# A helical minibinder against an Enterobacterales immunity protein

The surface that the binder covered on its target, an immunity protein from Enterobacterales, was mostly helical. It combined aromatic and aliphatic side chains with several acidic ones. The binder, 87 residues long, met it with its first helix, the loop that followed, and its third helix.

Target sequence: MINFKEMIERESVENILLYLAPLRSFPDIDNMFVRYKFEIIEKGLLYPAYANLLKGGMFIEDEKGHTRKGPNWKEPEFVTKKKYGIE

Starting binder: MTVEEMKAVAQEFFDVLAGYRGEPGRAESDLETVEQILSTIAELQELAKEVEDEEERADIQELLRKIAGFARYRLELIRILLAKLAQ

Predicted structure:
């Protein structure tokens, strides 16, 4: 079972997005930040971080607007190390 | 309007904003809802200035500021979705 609370509290916004954006809708990720780290939402930092990663080629968007891994996407270290219950 | 009533409205708005799912078919309805929330928050912020007790005034002003930030961020997300749907 993944400990999303600990993950979101400890990892950078960019690294969270690299892991979650290909797997969850942006509103779902957004609401996880509402729940676990509201300051990111209040300061409006989440979408700009996503937009920078998209501009940098870490993500691409398909025809339906869903986020997919882009040509420059790299697995964040916390995923490689299987932290927070990631398998 | 009392401070307690303002807090109850703010909680209702928080629950509505947190319930956002990013459904394309609801995007225009969601926009109207969040725009109304922002308009009402602005009215509550003016009413909050008239709260006599300094500690109560500060508390409600901070809460309203947080909800306004949340609502503005939701509005930005909805507008981005609408722009993508128009492409």
């Amino acid at each position: 079972m993944i400990n999303f609370k600990e993950m979101i509290e400890r990892e950078s916004v960019e690294n969270i997005l690299l892991y979650l954006a290909p797997l969850r809708s942006f509103p779902d990720i957004d609401n996880m930040f509402v729940r676990y780290k509201f300051e990111i939402i209040e300061k409006g930092l989440l979408y700009p971080a996503y937009a920078n990663l998209l501009k940098g080629g870490m993500f691409i968007e398909d025809e339906k607007g869903h986020t997919r891994k882009g040509p420059n996407w790299k697995e964040p270290e916390f995923v490689t190390k299987k932290k927070y219950g990631i398998e | 309007m009392t401070v307690e009533e303002m807090k109850a409205v703010a909680q209702e708005f928080f629950d509505v904003l947190a319930g956002y799912r990013g459904e394309p078919g609801r995007a225009e309805s969601d926009l109207e809802t969040v725009e109304q929330i922002l308009s009402t928050i602005a009215e509550l912020q003016e009413l909050a200035k008239e709260v006599e007790d300094e500690e109560e005034r500060a508390d409600i002003q901070e809460l309203l500021r947080k909800i306004a930030g949340f609502a503005r961020y939701r509005l930005e997300l909805i507008r981005i979705l609408l722009a993508k749907l128009a492409q």

All structures and binding outcomes here were computed predictions, not measurements. Each mutant was made from the baseline, the best design up to that point, and compared with it.

## The third helix and target Y47

The first mutant was R65→A/L77→V. Binder R65 had formed a salt bridge with target E42, and L77 had rested against target F26 and Y47. For this mutant, the interface was predicted to bind worse, and no reliable pose emerged. Alanine cannot form a salt bridge and valine has less reach than leucine, so either replacement could have been responsible.

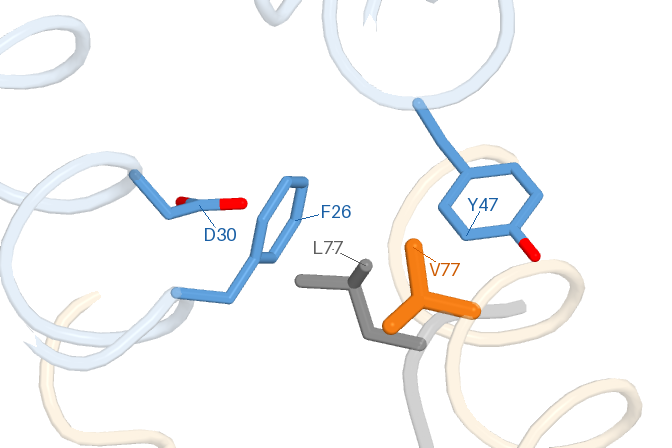
L77→V with target F26, D30 and Y47; in the close-ups, the old side chain is gray, the new one orange and target residues blue. Dashes in these pictures mark polar contacts in a single prediction; the discussion ignores those that don't recur across predictions.

I80→E put a negative charge where the binder's isoleucine had touched the ring of target Y47. Set against the baseline, it was predicted to underperform. The model could not place it with confidence, perhaps because a carboxylate gives up favorable hydration when pressed against an aromatic face.

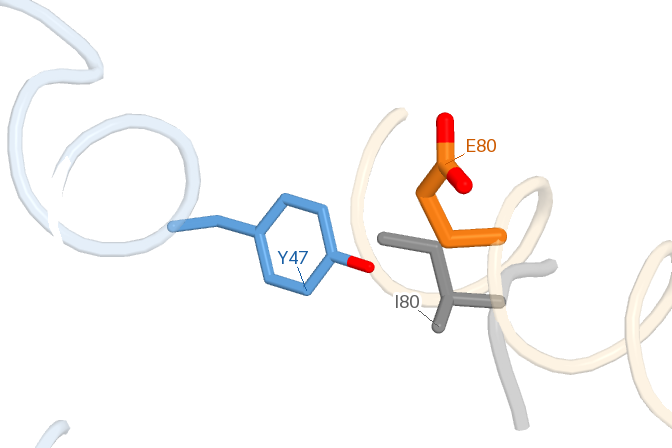
I80→E beside target Y47.

I80→K tried the opposite charge at the same Y47 contact. The prediction suggested that it might render the binder less potent, and again the pose was uncertain. Since neither charge suited the position, the shared problem was plausibly the loss of isoleucine's compact, nonpolar shape.

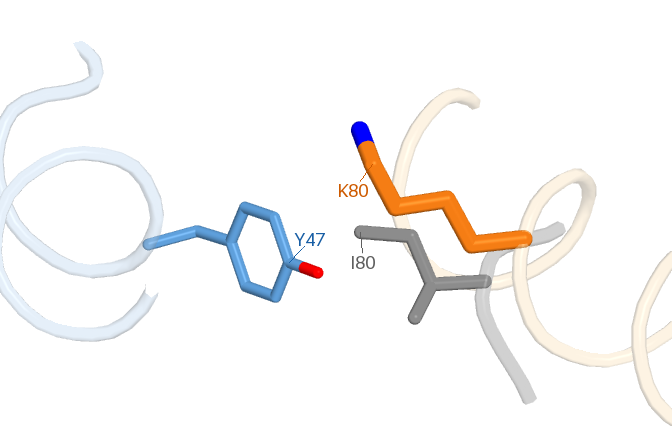
I80→K beside target Y47.

L47→M/R79→Q changed binder residues in the second and third helices, neither in steady contact with the target. Carrying this pair, the design was predicted to be a stronger binder, and it became the baseline. The new side chains made no steady contact either, while binder A18 lost its backbone hydrogen bond to target N31 and binder Y73 stopped packing against target D30. These contacts did not explain the gain.

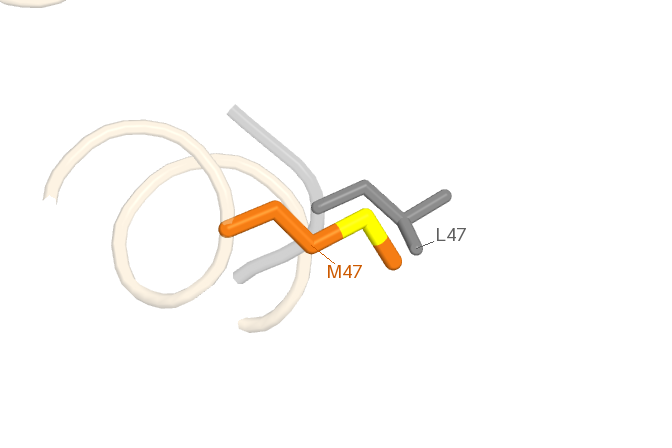
L47→M in the binder, with no target residue close enough to draw.

I80→L exchanged the isoleucine lying against target Y47 for its isomer. In silico, affinity declined relative to the baseline. Leucine still touched Y47, and binder K66 gained a contact with target F38, so no missing contact accounted for the decline. Isoleucine branches closer to the backbone than leucine does, and that shape may have fitted better.

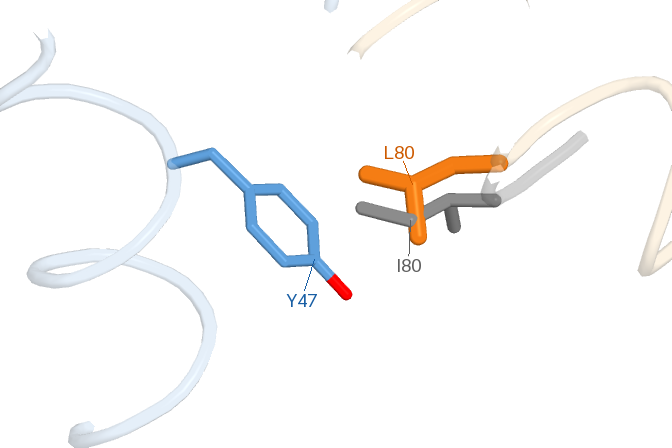
I80→L beside target Y47.

Y73→L/E76→M came next. Binder Y73 had lain against target I41, G44 and Y47, with hydrogen bonds to target D30 and the backbone of Y47; E76 had no steady partner. The mutant's modelled interface bound worse.

L73 kept I41 and G44 but lost Y47 and the hydrogen bonds. M76 reached Y47, while binder L77 lost touch with it. Elsewhere, the binder's A18 backbone and R74 hydrogen-bonded to target N31, and its Y20 packed against target P27. These additions apparently did not make up for the tyrosine, although the paired replacements could not be judged separately.

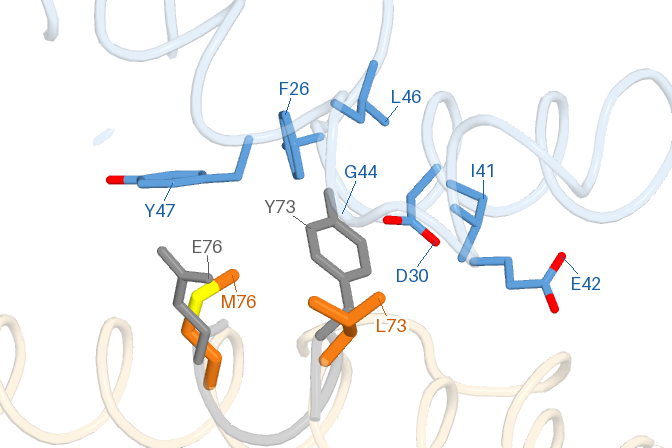
Y73→L/E76→M among target F26, D30, I41, E42, G44, L46 and Y47.

## The binder's loop and third helix

Y20→R replaced a binder loop tyrosine that only grazed target N31. It was predicted to fall far behind the baseline, with no dependable pose. So light a contact hardly explained the drop; the ring may instead have helped to shape the loop.

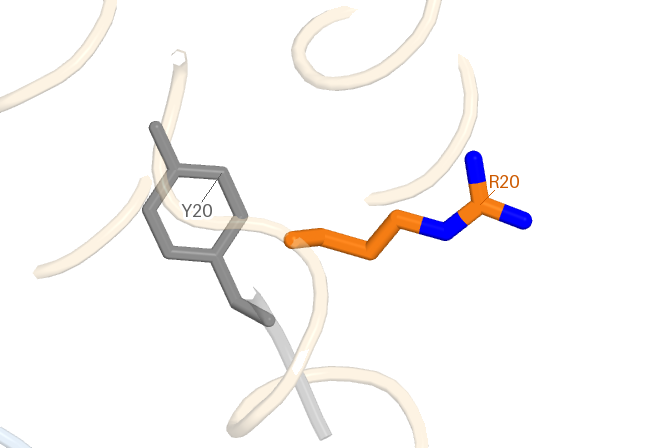
Y20→R, with no target residue near enough to show.

G22→W/I80→F introduced aromatic rings at a loop glycine that brushed target P27 and at the isoleucine touching target Y47. The model suggested a far less potent binder and found no convincing placement. Glycine allows backbone angles that strain other residues, and phenylalanine may have been too bulky at position 80, but neither explanation was tested alone.

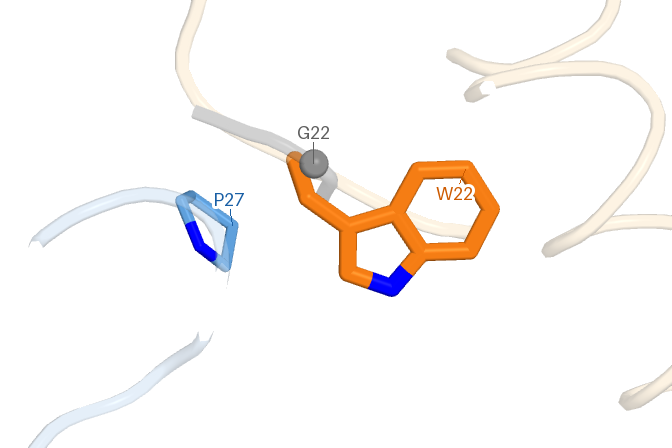
G22→W near target P27, with the mutant laid onto the earlier design's pose.

I78→V shortened a third-helix side chain that had no steady contact with the target. With this replacement, the design was expected to be a stronger binder, and it took over as the baseline. V78 also made no steady contact, but binder R21 formed a salt bridge with target D28, as it had in the starting design. Removing a methyl group may have adjusted the binder's own packing and, indirectly, the loop's position.

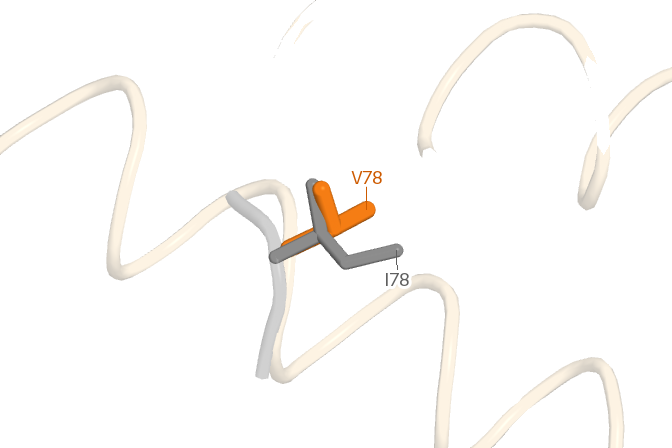
I78→V, with no target residue within drawing range.

## Around target D30, V34 and F38

F70→K/R74→H altered neighboring turns of the third helix. Binder F70 had nestled against target V34, F38 and I41, and R74 had formed a salt bridge with target D30. Computed affinity fell far below the baseline's, and the binding mode was left unresolved. Lysine brought charge to a hydrophobic patch, while histidine, shorter than arginine and mostly neutral, was a poor partner for aspartate. Either could have done the damage.

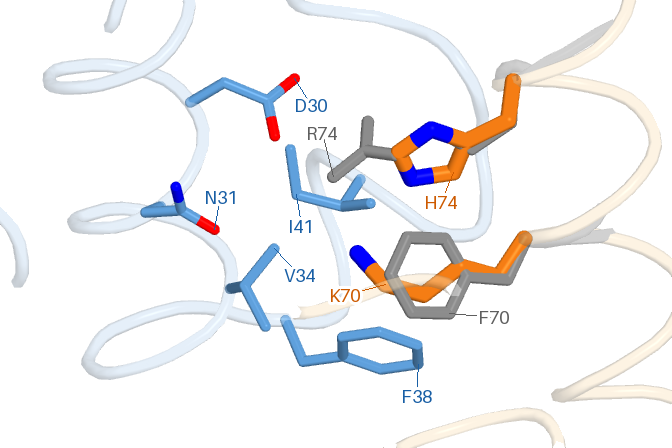
F70→K/R74→H with target D30, N31, V34, F38 and I41, the mutant overlaid on the earlier design's pose.

R21→W/L77→E replaced the binder arginine paired with target D28 and the leucine resting on target Y47. The resulting interface was predicted to bind far worse, and no trustworthy pose was found. Tryptophan could not supply the salt bridge, and glutamate put charge into a nonpolar contact. Both were plausible costs.

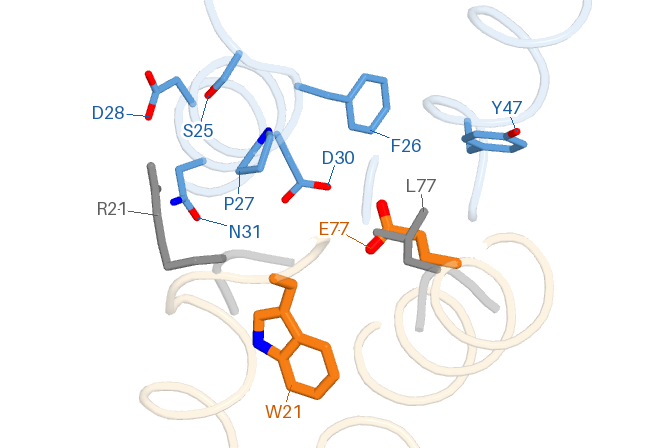
R21→W/L77→E with target S25, F26, P27, D28, D30, N31 and Y47.

## The hydrophobic stretch from target V34 to Y47

I80→L was tried again, now in the baseline containing V78, where I80 still touched target Y47. It was predicted to underperform by a wide margin. This time the model could not settle on a pose, which reinforced the inference that position 80 depended on shape as well as hydrophobicity.

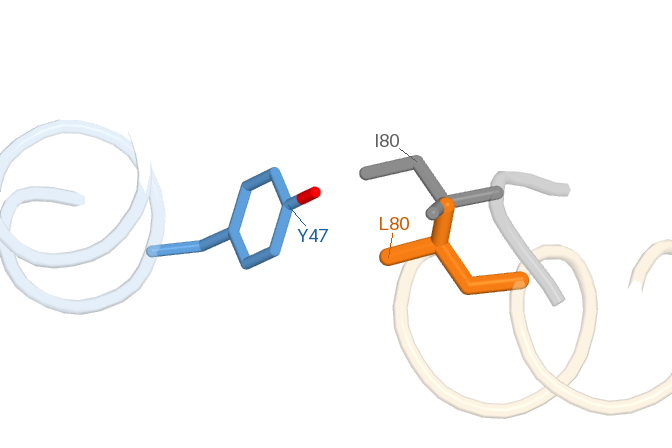
I80→L in the V78 background, beside target Y47.

Y20→L/Y73→W replaced two binder tyrosines. Y20 had skimmed target P27 and N31, while Y73 had packed against target I41, G44 and Y47 and hydrogen-bonded to the Y47 backbone. The calculation suggested much lower potency and gave no reliable complex. Tryptophan is larger than tyrosine and lacks its hydroxyl, which may have spoiled the fit. However, Y20 had already proved sensitive alone, so the loop replacement could equally have been responsible.

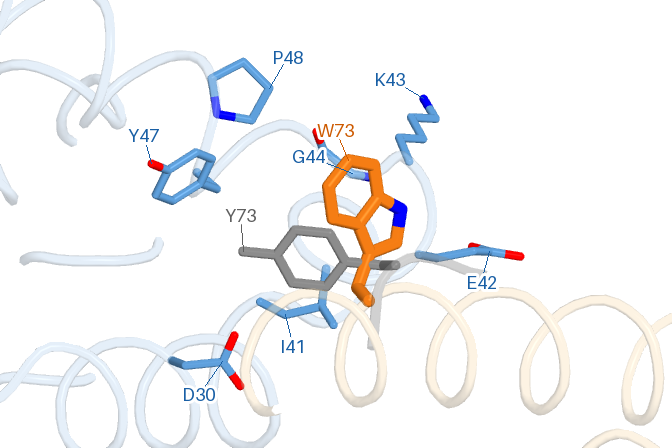
Y73→W with target D30, I41, E42, K43, G44, Y47 and P48.

F70→V put a small, branched side chain in place of the binder ring spanning target V34, F38 and I41. Carrying it, the design was predicted to be a far weaker binder, with no well-defined pose. Valine was probably too short to cover the patch, and it also favors helices less.

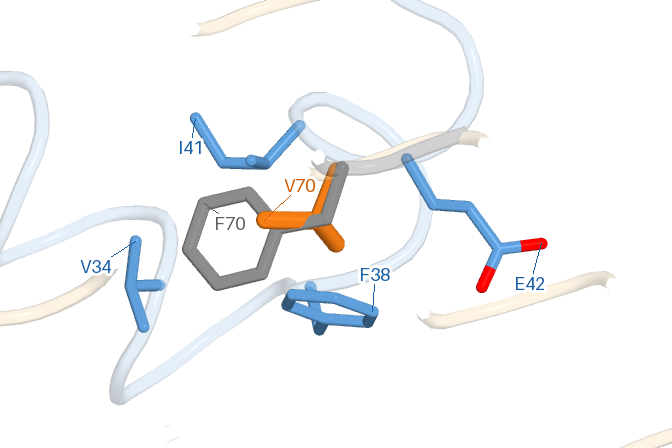
F70→V with target V34, F38, I41 and E42, the mutant laid onto the earlier design's pose.

F70→L offered the same patch a longer aliphatic side chain in place of the ring. In silico, affinity again dropped far below the baseline's, and the placement was uncertain. Leucine is both hydrophobic and comfortable in helices, so the two mutants together suggested that phenylalanine's broad, flat ring was what mattered.

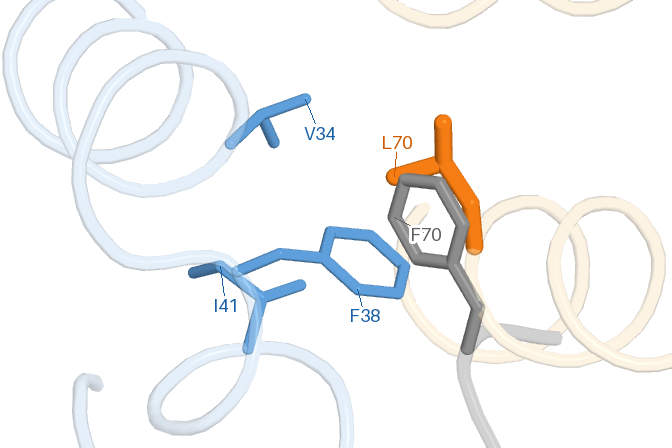
F70→L facing target V34, F38 and I41.

## The binder's periphery and the edge by target F38

R26→K exchanged one positive residue for another in the binder's second helix, at a position with no steady target contact. The mutant's interface was predicted to bind better, and it became the baseline. Lysine had no steady partner on the target either, leaving the gain unexplained.

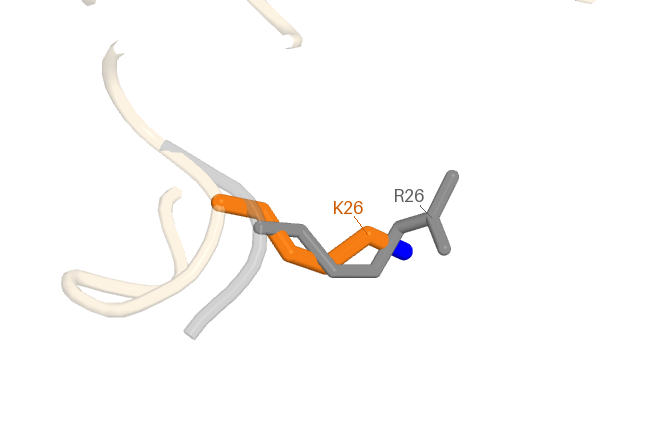
R26→K in the binder, with no target residue close enough to draw.

G22→Y/D59→E changed a loop residue and a third-helix residue, neither then in steady contact with the target. In the computed comparison it trailed the baseline badly and yielded no credible pose. Both mutants with a ring at position 22 had now fared poorly, consistent with a loop that needed glycine, though each carried a second replacement.

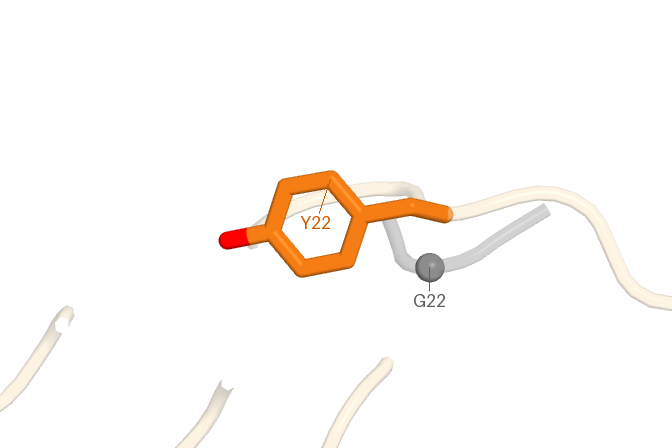
G22→Y laid onto the earlier design's pose, with no target residue near enough to show.

E46→A/K49→E changed charged residues in the binder's second helix, neither with a steady target partner. The model suggested that the pair might make the binder more potent, and it was adopted as the baseline. Neither new residue made steady contact, but binder K66 gained packing against target F38. Alanine's helical preference or the altered surface charge may have helped indirectly. The K66 contact was not a sufficient explanation, having also appeared in the first I80→L mutant.

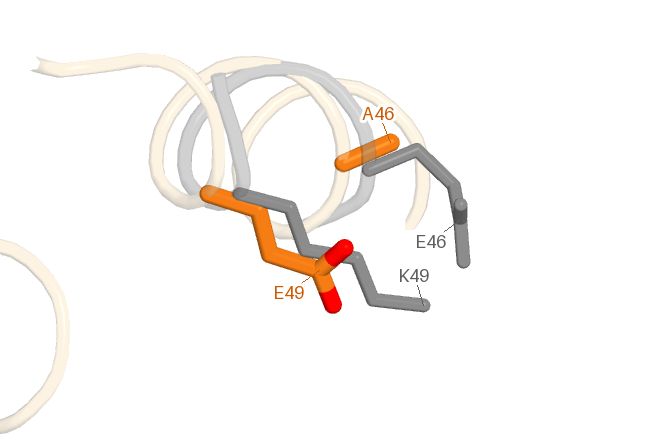
E46→A/K49→E in the binder, with no target residue within drawing range.

A18→R/K66→Q replaced the binder alanine whose backbone hydrogen-bonded to target N31 and the lysine lying against target F38. With these replacements, the design was predicted to be a much weaker binder.

R18 kept the backbone bond and added packing against target V34, while Q66 touched target E42 instead of F38. Binder Y73 regained its hydrogen bond to target D30, and binder R21 lost its packing against target P27. Losing lysine's long hydrocarbon stem and its positive charge near an acidic surface may have hurt, as may crowding from arginine, but the contacts did not single out a cause.

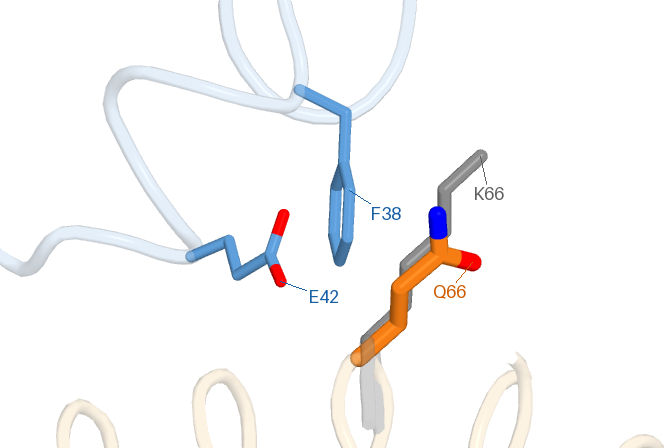
K66→Q beside target F38 and E42.

## The complex as a whole

The best design carried R26→K/E46→A/L47→M/K49→E/I78→V/R79→Q. It was predicted to bind far better than the starting design, with a confidently modelled interface.

Final binder: MTVEEMKAVAQEFFDVLAGYRGEPGKAESDLETVEQILSTIAELQAMAEEVEDEEERADIQELLRKIAGFARYRLELVQILLAKLAQ

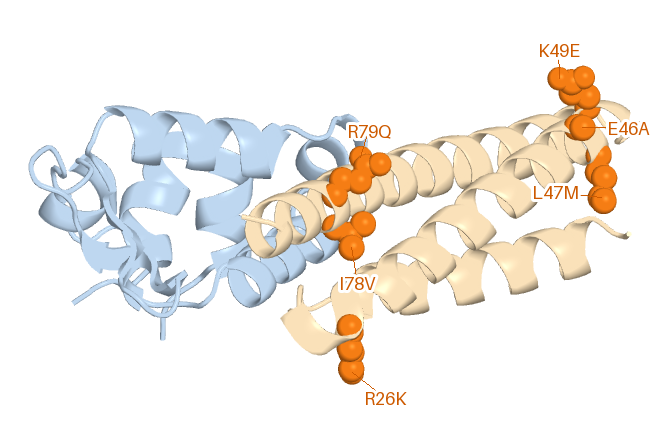
The final complex, with the target pale blue, the binder pale orange and side chains that differ from the start as orange spheres.

## What the target's surface favored

The predictions favored a nonpolar center with carefully matched shapes. Binder F70 covered target V34, F38 and I41, and smaller aliphatic side chains were poor substitutes. Binder Y73 lay against target I41, G44 and Y47 and hydrogen-bonded to the Y47 backbone, a role suited to a ring bearing a hydroxyl. Binder L77 and I80 supplied aliphatic packing against Y47, with isoleucine preferred at position 80 even over leucine. Binder F14, never varied, added a ring against V34 and F38.

Around that center, the favored design paired binder R21, R74 and R65 with target D28, D30 and E42, respectively. Binder K66 lay against target F38, and the A18 backbone bonded to target N31. These residues, like Y73 and L77, were only replaced in pairs, so their individual importance remained inferred.

The predictions argued against charge in the hydrophobic contacts, shrinking F70, removing the salt bridges, and disturbing the binder's loop at Y20 or, less certainly, G22. Every retained replacement lay at a position without steady target contact. What they favored, then, was keeping the contacting side chains and making modest changes in the helices that supported them.